# A nanobody against the UPF0102 protein HRbin30_01740

A phenylalanine projects from a strand of the bacterial UPF0102 protein HRbin30_01740, offering an aromatic surface amid charged side chains. This target is paired here with a nanobody whose variants are each compared with the best design so far, called the reference. Every gain, loss or tie, like every structure, is estimated by computation rather than measured.

Target sequence: MRRKATSAATGAVGEAIACRFLESRGYRVIDRNVFCRAGELDLVAWQGDTLVFVEVKTRTSEGLRATVESVHPGKQRRLLRAAEAYLARAGLCPRETRFDVVIVTGVGEETSCTLIIGAFEDRH

Starting nanobody: DVQLVESGGGLVNPGGSLRLSCAASGRTFDDYAMGWFRQAPGKEREFVVAISLNGRTFDAVSLEGRFTISRDNAKNTVYLQINSLRPEDTAVYYCASAWIFSRNRFTRPDAYDYWGQGTLVTVSS

Predicted starting complex, target first:
Amino acid sequence: MRRKATSAATGAVGEAIACRFLESRGYRVIDRNVFCRAGELDLVAWQGDTLVFVEVKTRTSEGLRATVESVHPGKQRRLLRAAEAYLARAGLCPRETRFDVVIVTGVGEETSCTLIIGAFEDRH
Amino acid sequence: DVQLVESGGGLVNPGGSLRLSCAASGRTFDDYAMGWFRQAPGKEREFVVAISLNGRTFDAVSLEGRFTISRDNAKNTVYLQINSLRPEDTAVYYCASAWIFSRNRFTRPDAYDYWGQGTLVTVSS
Repeated sequence: MRRKATSAATGAVGEAIACRFLESRGYRVIDRNVFCRAGELDLVAWQGDTLVFVEVKTRTSEGLRATVESVHPGKQRRLLRAAEAYLARAGLCPRETRFDVVIVTGVGEETSCTLIIGAFEDRH
Repeated sequence: DVQLVESGGGLVNPGGSLRLSCAASGRTFDDYAMGWFRQAPGKEREFVVAISLNGRTFDAVSLEGRFTISRDNAKNTVYLQINSLRPEDTAVYYCASAWIFSRNRFTRPDAYDYWGQGTLVTVSS
């Protein structure tokens, strides 16, 4: 197989869990695993009239030390540019956009999700 | 503009294997996801397999893993390995590229920006 992201199997499981969690919270996930030169988007979902780009982070229950880490400024810029490219290609003009983070903690039976709404802002 | 040229088609026996190539012209081949589609006589163009710009692959479940995509960015080339060929695999095979790729859209022809002219694969009956 071609080069895949490190922890691709773990990341794919985390994304599926996050997707189900978001849908249980009234989000409607419309796309996953968006790739372009500008960057990557994990999940794209509607919440009402707001189009939300969701970053999925995974961690073990033991590794709690990074739970408060937000999206780094460099990654924020890439996410913003990828979101712009996505909107342009898809022909979408939502009233609002937002960037959320879902933290998937644990594996198997001990998996839980934390939702951080509006984890960073588009200041431009 | 991106130009795509497929090659490697031909007549093959059932059960055999074939490797198709798609040469891309353009400076930023690394920026594109690549896919293979096929069109049998009288049928719609259908998705076969795709590879994202970071190497993640996606295939049609109905093809039972007999089709494998790979890419060589140094040669600006994408490949399709077809194994266990069956008469129903007879079709024109098309290479396609997309500058944005997503899990929910990769099977749709309208998600791809550039297309090759196709190469014919005929599996004898």

Numbering runs sequentially along each chain and follows no antibody scheme. In the starting model, the nanobody's CDR3 pairs its backbone with target Arg32 and Phe35 and reaches the helix bearing target Ala85 and Arg89. CDR2 rests on Phe35, and CDR1 meets target Arg37. Both chains have an Asp31.

## 1. Asp31 to Glu, Asn54 to Gln, Asp110 to Val

These substitutions together score below the starting design. In that reference, binder Asp31 forms a salt bridge with target Arg37, Asn54 grazes target Phe35 and Glu40, and the Asp110 backbone hydrogen-bonds to target Arg89. Two changes merely add a methylene, yet the variant has no reliable pose to show which matters.

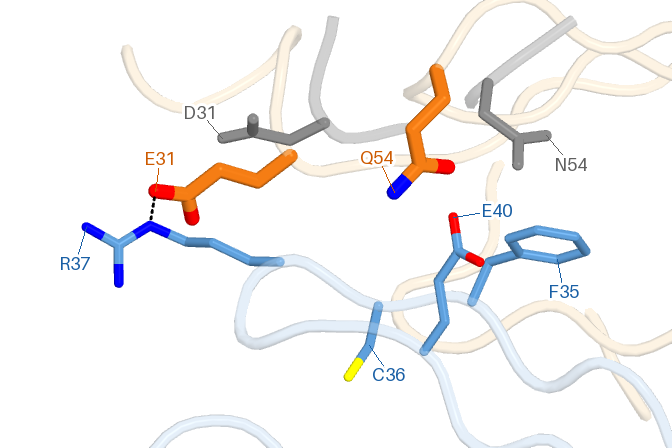
Binder Asn54 to Gln and Asp31 to Glu, with old side chains gray, new ones orange, and target Phe35, Arg37 and Glu40 blue. Throughout, dashed lines are the polar contacts of just the one model drawn; the text counts only contacts that most of the models share.

## 2. Asp31 to Lys, Leu53 to Val, Arg56 to Phe

This variant comes out far behind in the prediction. Its placement is uncertain, but lysine would bring a like charge toward target Arg37, and valine shortens a side chain that rests on target Phe35 and Cys36. Binder Arg56 has no stable contact to lose.

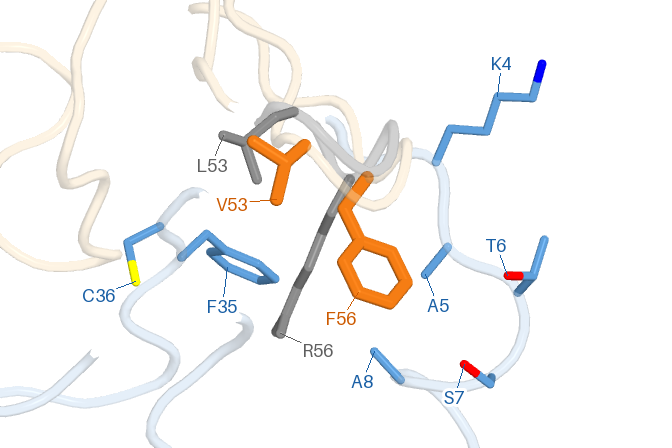
Binder Arg56 to Phe and Leu53 to Val, with target Lys4 through Ala8, Phe35 and Cys36.

## 3. Leu53 to Tyr

Tyrosine at position 53 alone scores far below the reference. Leucine in this CDR2 position lies against target Phe35 and Cys36. The larger, rigid ring may not fit there, although no trustworthy model confirms a clash.

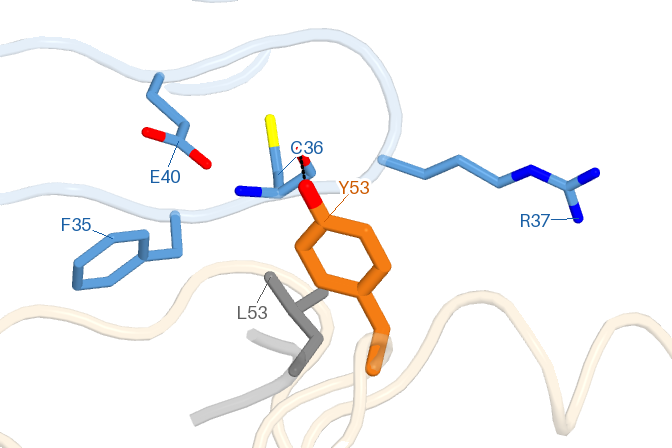
Binder Leu53 to Tyr, with target Phe35, Cys36, Arg37 and Glu40.

## 4. Gly55 to Pro, Arg103 to Gln, Asp113 to Phe

The prediction puts this combination far behind. Phenylalanine cannot keep binder Asp113's salt bridge with target Arg89, glutamine replaces a side chain lying along target Arg32 and Asn33, and proline constrains CDR2. With the pose unresolved, any could contribute.

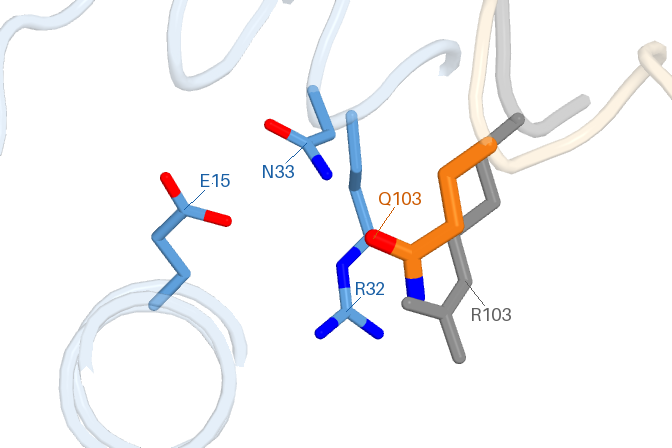
Binder Arg103 to Gln, with target Glu15, Arg32 and Asn33.

## 5. Ser102 to Arg, Asn104 to Tyr, Ala111 to Pro

These CDR3 substitutions score far below the reference. Binder Ser102 and the Asn104 backbone originally hydrogen-bond to target Asp31, the Asn104 side chain to the backbone of target Ile30, and the Ala111 backbone to target Arg89. Bulky side chains and a proline plausibly upset this network, though their contacts cannot be assigned.

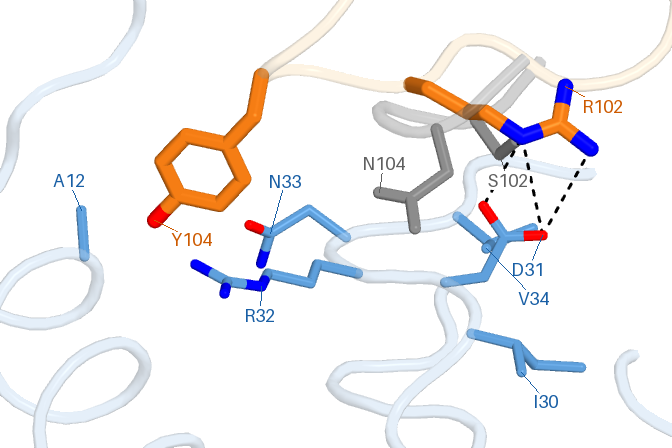
Binder Ser102 to Arg and Asn104 to Tyr, with target Ile30 through Val34.

## 6. Arg103 to Ile, Ala111 to Gly

The pair comes out far behind. Both original residues hydrogen-bond through their backbones, to target Arg32 and Arg89 respectively. Such bonds could survive substitution, so the old contacts offer no clear explanation, and the new ones are undetermined.

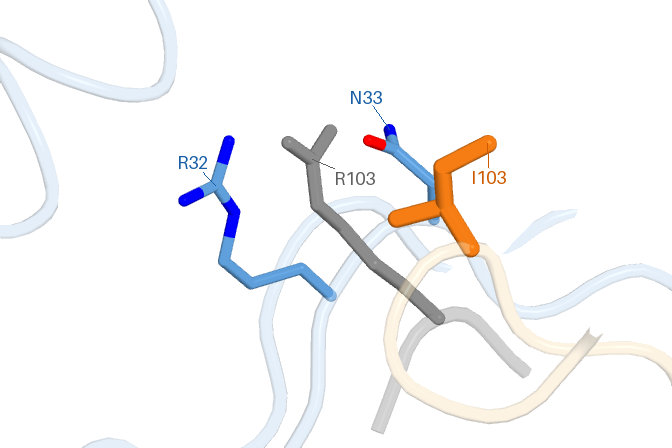
Binder Arg103 to Ile, with target Arg32 and Asn33.

## 7. Asn54 to Tyr

With tyrosine at position 54, the nanobody scores below the reference. Asparagine only brushes target Phe35 and Glu40. A ring might seem a natural partner for Phe35, but no convincing arrangement emerges, perhaps for lack of room.

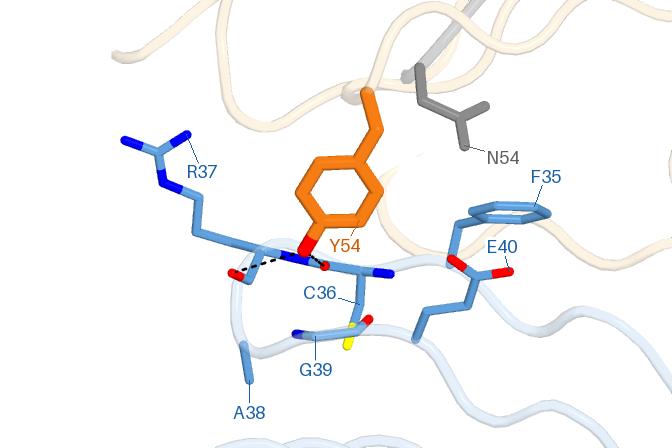
Binder Asn54 to Tyr, with target Phe35 through Glu40.

## 8. Arg56 to Gly, Ser102 to Asn, Asp113 to Asn

This set falls far behind in the prediction. Asn113 keeps aspartate's shape but lacks the charge that pairs with target Arg89, while Asn102 enlarges a residue fitted against target Asp31 and Val34. Either could hurt, as could a looser CDR2, but the complex is too uncertain to tell.

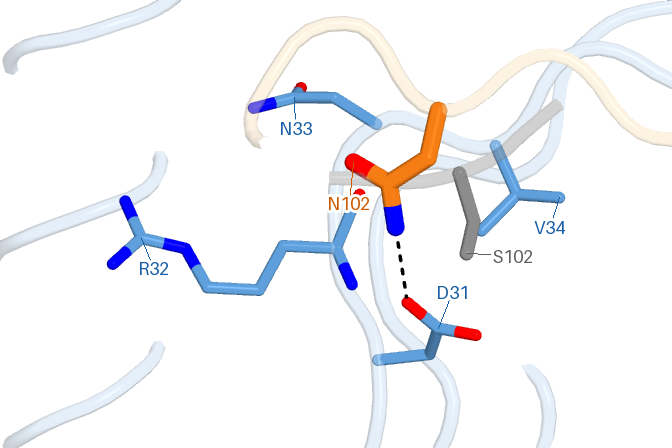
Binder Ser102 to Asn, with target Asp31 through Val34.

## 9. Asp31 to Leu, Ile51 to Val

The two substitutions score far below the reference. Binder Ile51 has no steady contact, whereas leucine at 31 forfeits the salt bridge with target Arg37. That loss is the likelier cause, though it is neither isolated nor supported by a dependable pose.

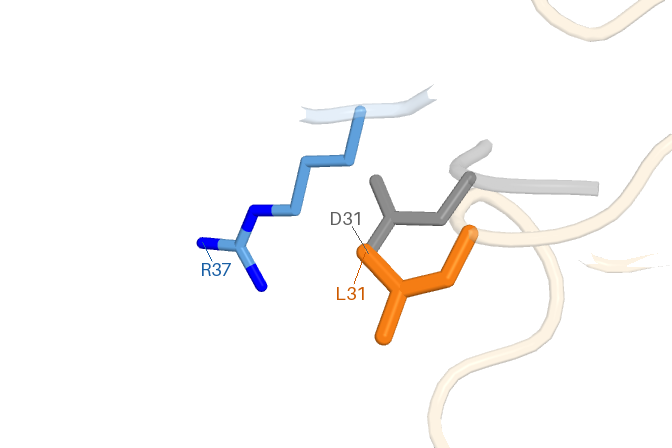
Binder Asp31 to Leu, with target Arg37.

## 10. Ser52 to Ile, Asn54 to Phe, Ile100 to Val

This variant also comes out far behind, leaving the starting design as the reference. Valine trims a side chain that leans on target Ala85 and Arg89, while CDR2 gains hydrophobic bulk where it had little contact. No settled pose separates these effects.

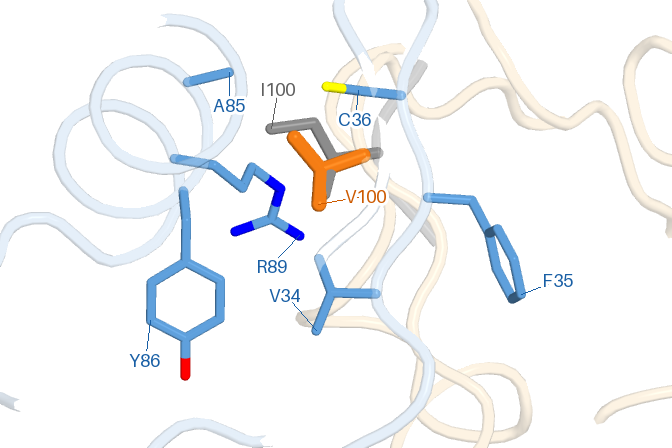
Binder Ile100 to Val, with target Val34, Cys36, Ala85, Tyr86 and Arg89.

## 11. Arg103 to Asp

Aspartate at position 103 comes out ahead and is carried forward. Arginine holds a positive charge close to target Arg32. Aspartate removes that opposition, keeps the backbone bond and packing, and adds a hydrogen bond to target Asn33.

These gains apparently outweigh losses elsewhere: binder Trp99 leaves target Arg89, and binder Arg105 gives up a salt bridge with target Asp31 and now lies near the like-charged Arg89.

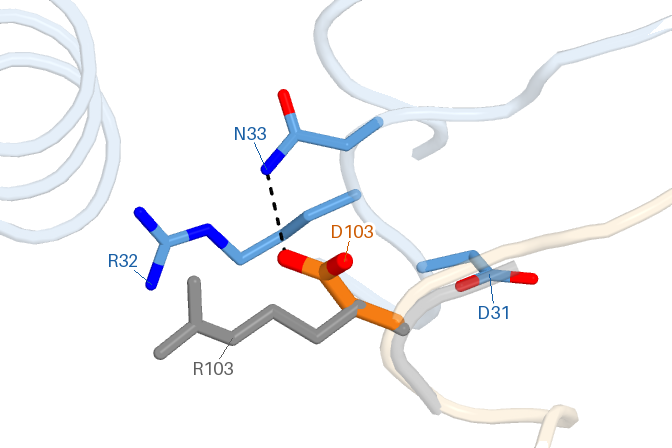
Binder Arg103 to Asp, with target Asp31, Arg32 and Asn33.

## 12. Asp103 to Leu, Asp113 to Gly

Against the new reference, this pair comes out far behind. It removes two carboxylates, one bonded to target Asn33 and one paired with target Arg89. The nanobody can no longer be placed reliably, consistent with an arginine-rich site favoring acidic partners.

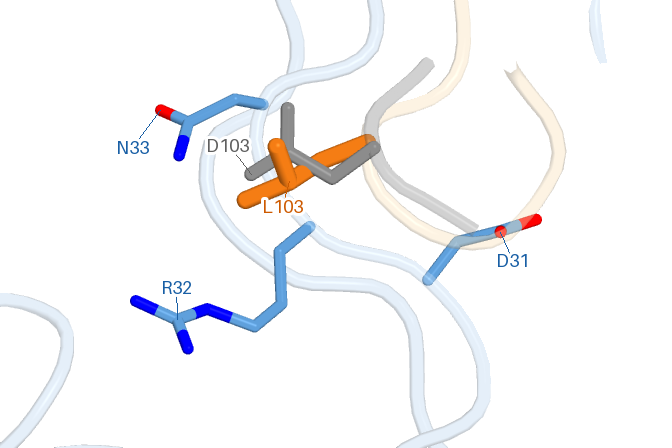
Binder Asp103 to Leu, with target Asp31, Arg32 and Asn33.

## 13. Ile100 to Met, Asp103 to Leu, Arg105 to Lys

These three score below the reference. Met100 spans the target's strand and helix, Leu103 touches target Asn33 and Phe35, and Lys105 restores the salt bridge with target Asp31. However, the pose shifts: position 103 loses its side-chain hydrogen bond, binder Ser102 leaves target Val34, and binder Asn104 loses its bonds to target Ile30 and Asp31. The new contacts seem not to repay those losses.

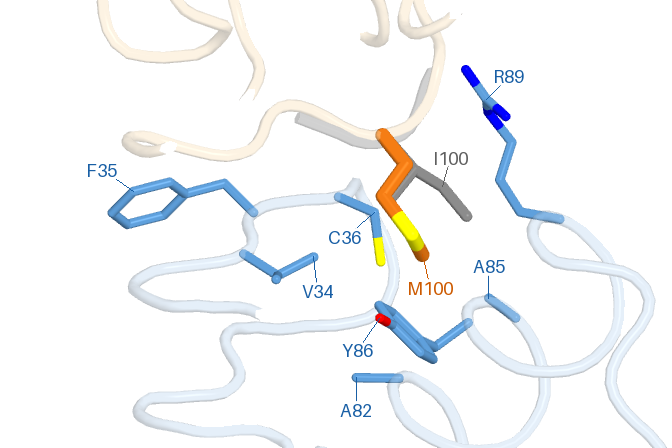
Binder Ile100 to Met, with target Val34, Cys36, Ala85, Tyr86 and Arg89.

## 14. Arg105 to Phe, Ala111 to Gly

This pair scores above the reference, and both substitutions are kept. Phe105 replaces a like charge near target Arg89 with a ring lying against target Tyr86, Arg89 and Ala90. Binder Ile100 also gains contact with target Val34, Cys36 and Tyr86. The backbone bonds from binder positions 110 and 111 to Arg89 disappear, as does Asn104's bond to target Ile30.

Exchanging repulsion for nonpolar packing is a plausible explanation, but glycine's share is not isolated.

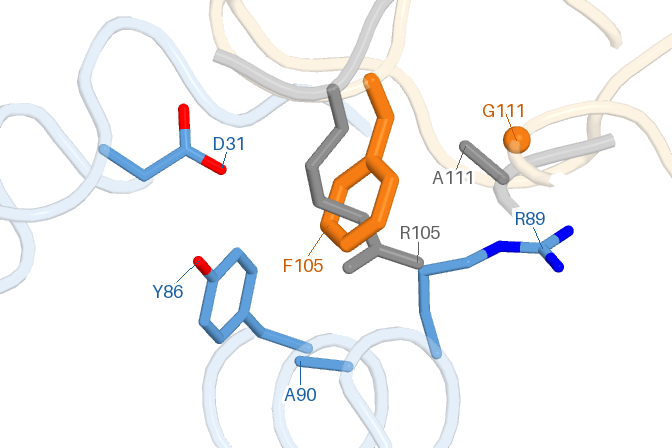
Binder Arg105 to Phe and Ala111 to Gly, with target Asp31, Tyr86, Arg89 and Ala90.

## 15. Ala33 to Ser, Phe101 to Leu, Phe106 to Gly

The combination comes out ahead in the prediction and becomes the reference. Leu101 preserves the backbone bond with target Phe35, while Ser33 and Gly106, at positions previously without steady contacts, just skim target Phe35 and Met1 respectively. Binder Ser52 and Leu53 gain packing against Phe35, and Leu53 reaches target Arg37. Removing two rings may let the loops settle closer, though no single substitution can take the credit.

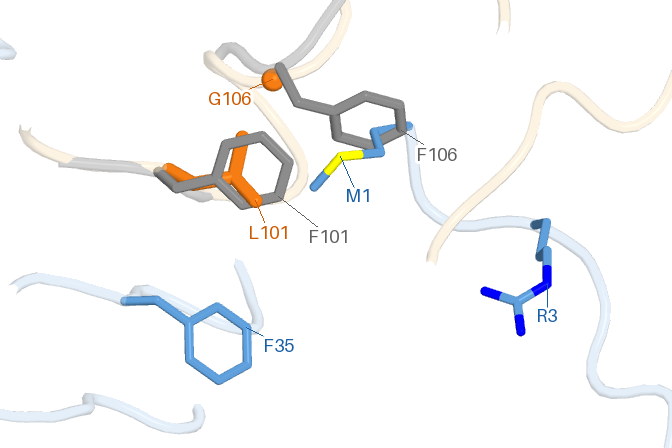
Binder Phe101 to Leu and Phe106 to Gly, with target Met1, Arg3 and Phe35.

## 16. Asp110 to Pro

Proline at position 110 scores about level with the reference and is not retained. Both residues make only glancing contact with target Arg89, which suggests that little depends on this side chain.

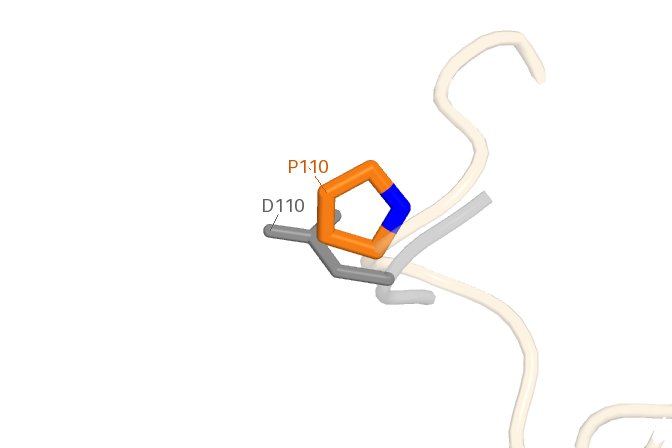
Binder Asp110 to Pro, with no target residue close enough to be drawn.

## What the target wants from a binder

The best design is variant 15, which comes out far ahead of the start and has a confidently predicted interface. It carries Ala33 to Ser, Phe101 to Leu, Arg103 to Asp, Arg105 to Phe, Phe106 to Gly and Ala111 to Gly.

Final nanobody: DVQLVESGGGLVNPGGSLRLSCAASGRTFDDYSMGWFRQAPGKEREFVVAISLNGRTFDAVSLEGRFTISRDNAKNTVYLQINSLRPEDTAVYYCASAWILSDNFGTRPDGYDYWGQGTLVTVSS

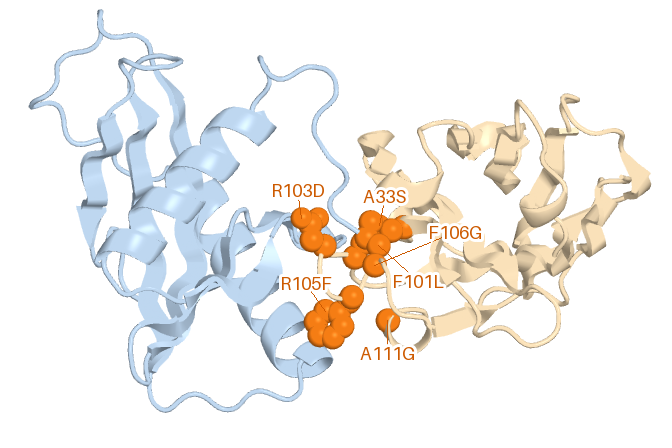
The final complex, with the target pale blue, the binder pale orange and side chains that differ from the start as orange spheres.

The predictions favor a CDR3 that pairs with the target's strand through backbone positions 101 and 103, with compact polar residues, Ser102 and Asn104, beside target Asp31. They favor aspartates at binder positions 31, 103 and 113, near target Arg37, Arg32 and Arg89 respectively, although only position 103 is tested alone.

Nonpolar packing completes the modelled interface. Binder Ile100 bridges strand and helix, Phe105 covers the helix, and Leu53 joins its CDR2 neighbors, including Phe58, around target Phe35. The predictions disfavor tyrosine at binder position 53 or 54 and arginine at 103. Less directly, they argue against removing the acids at 31 and 113, enlarging residues 102 and 104, or adding contacts at the expense of the hydrogen bonds along the strand.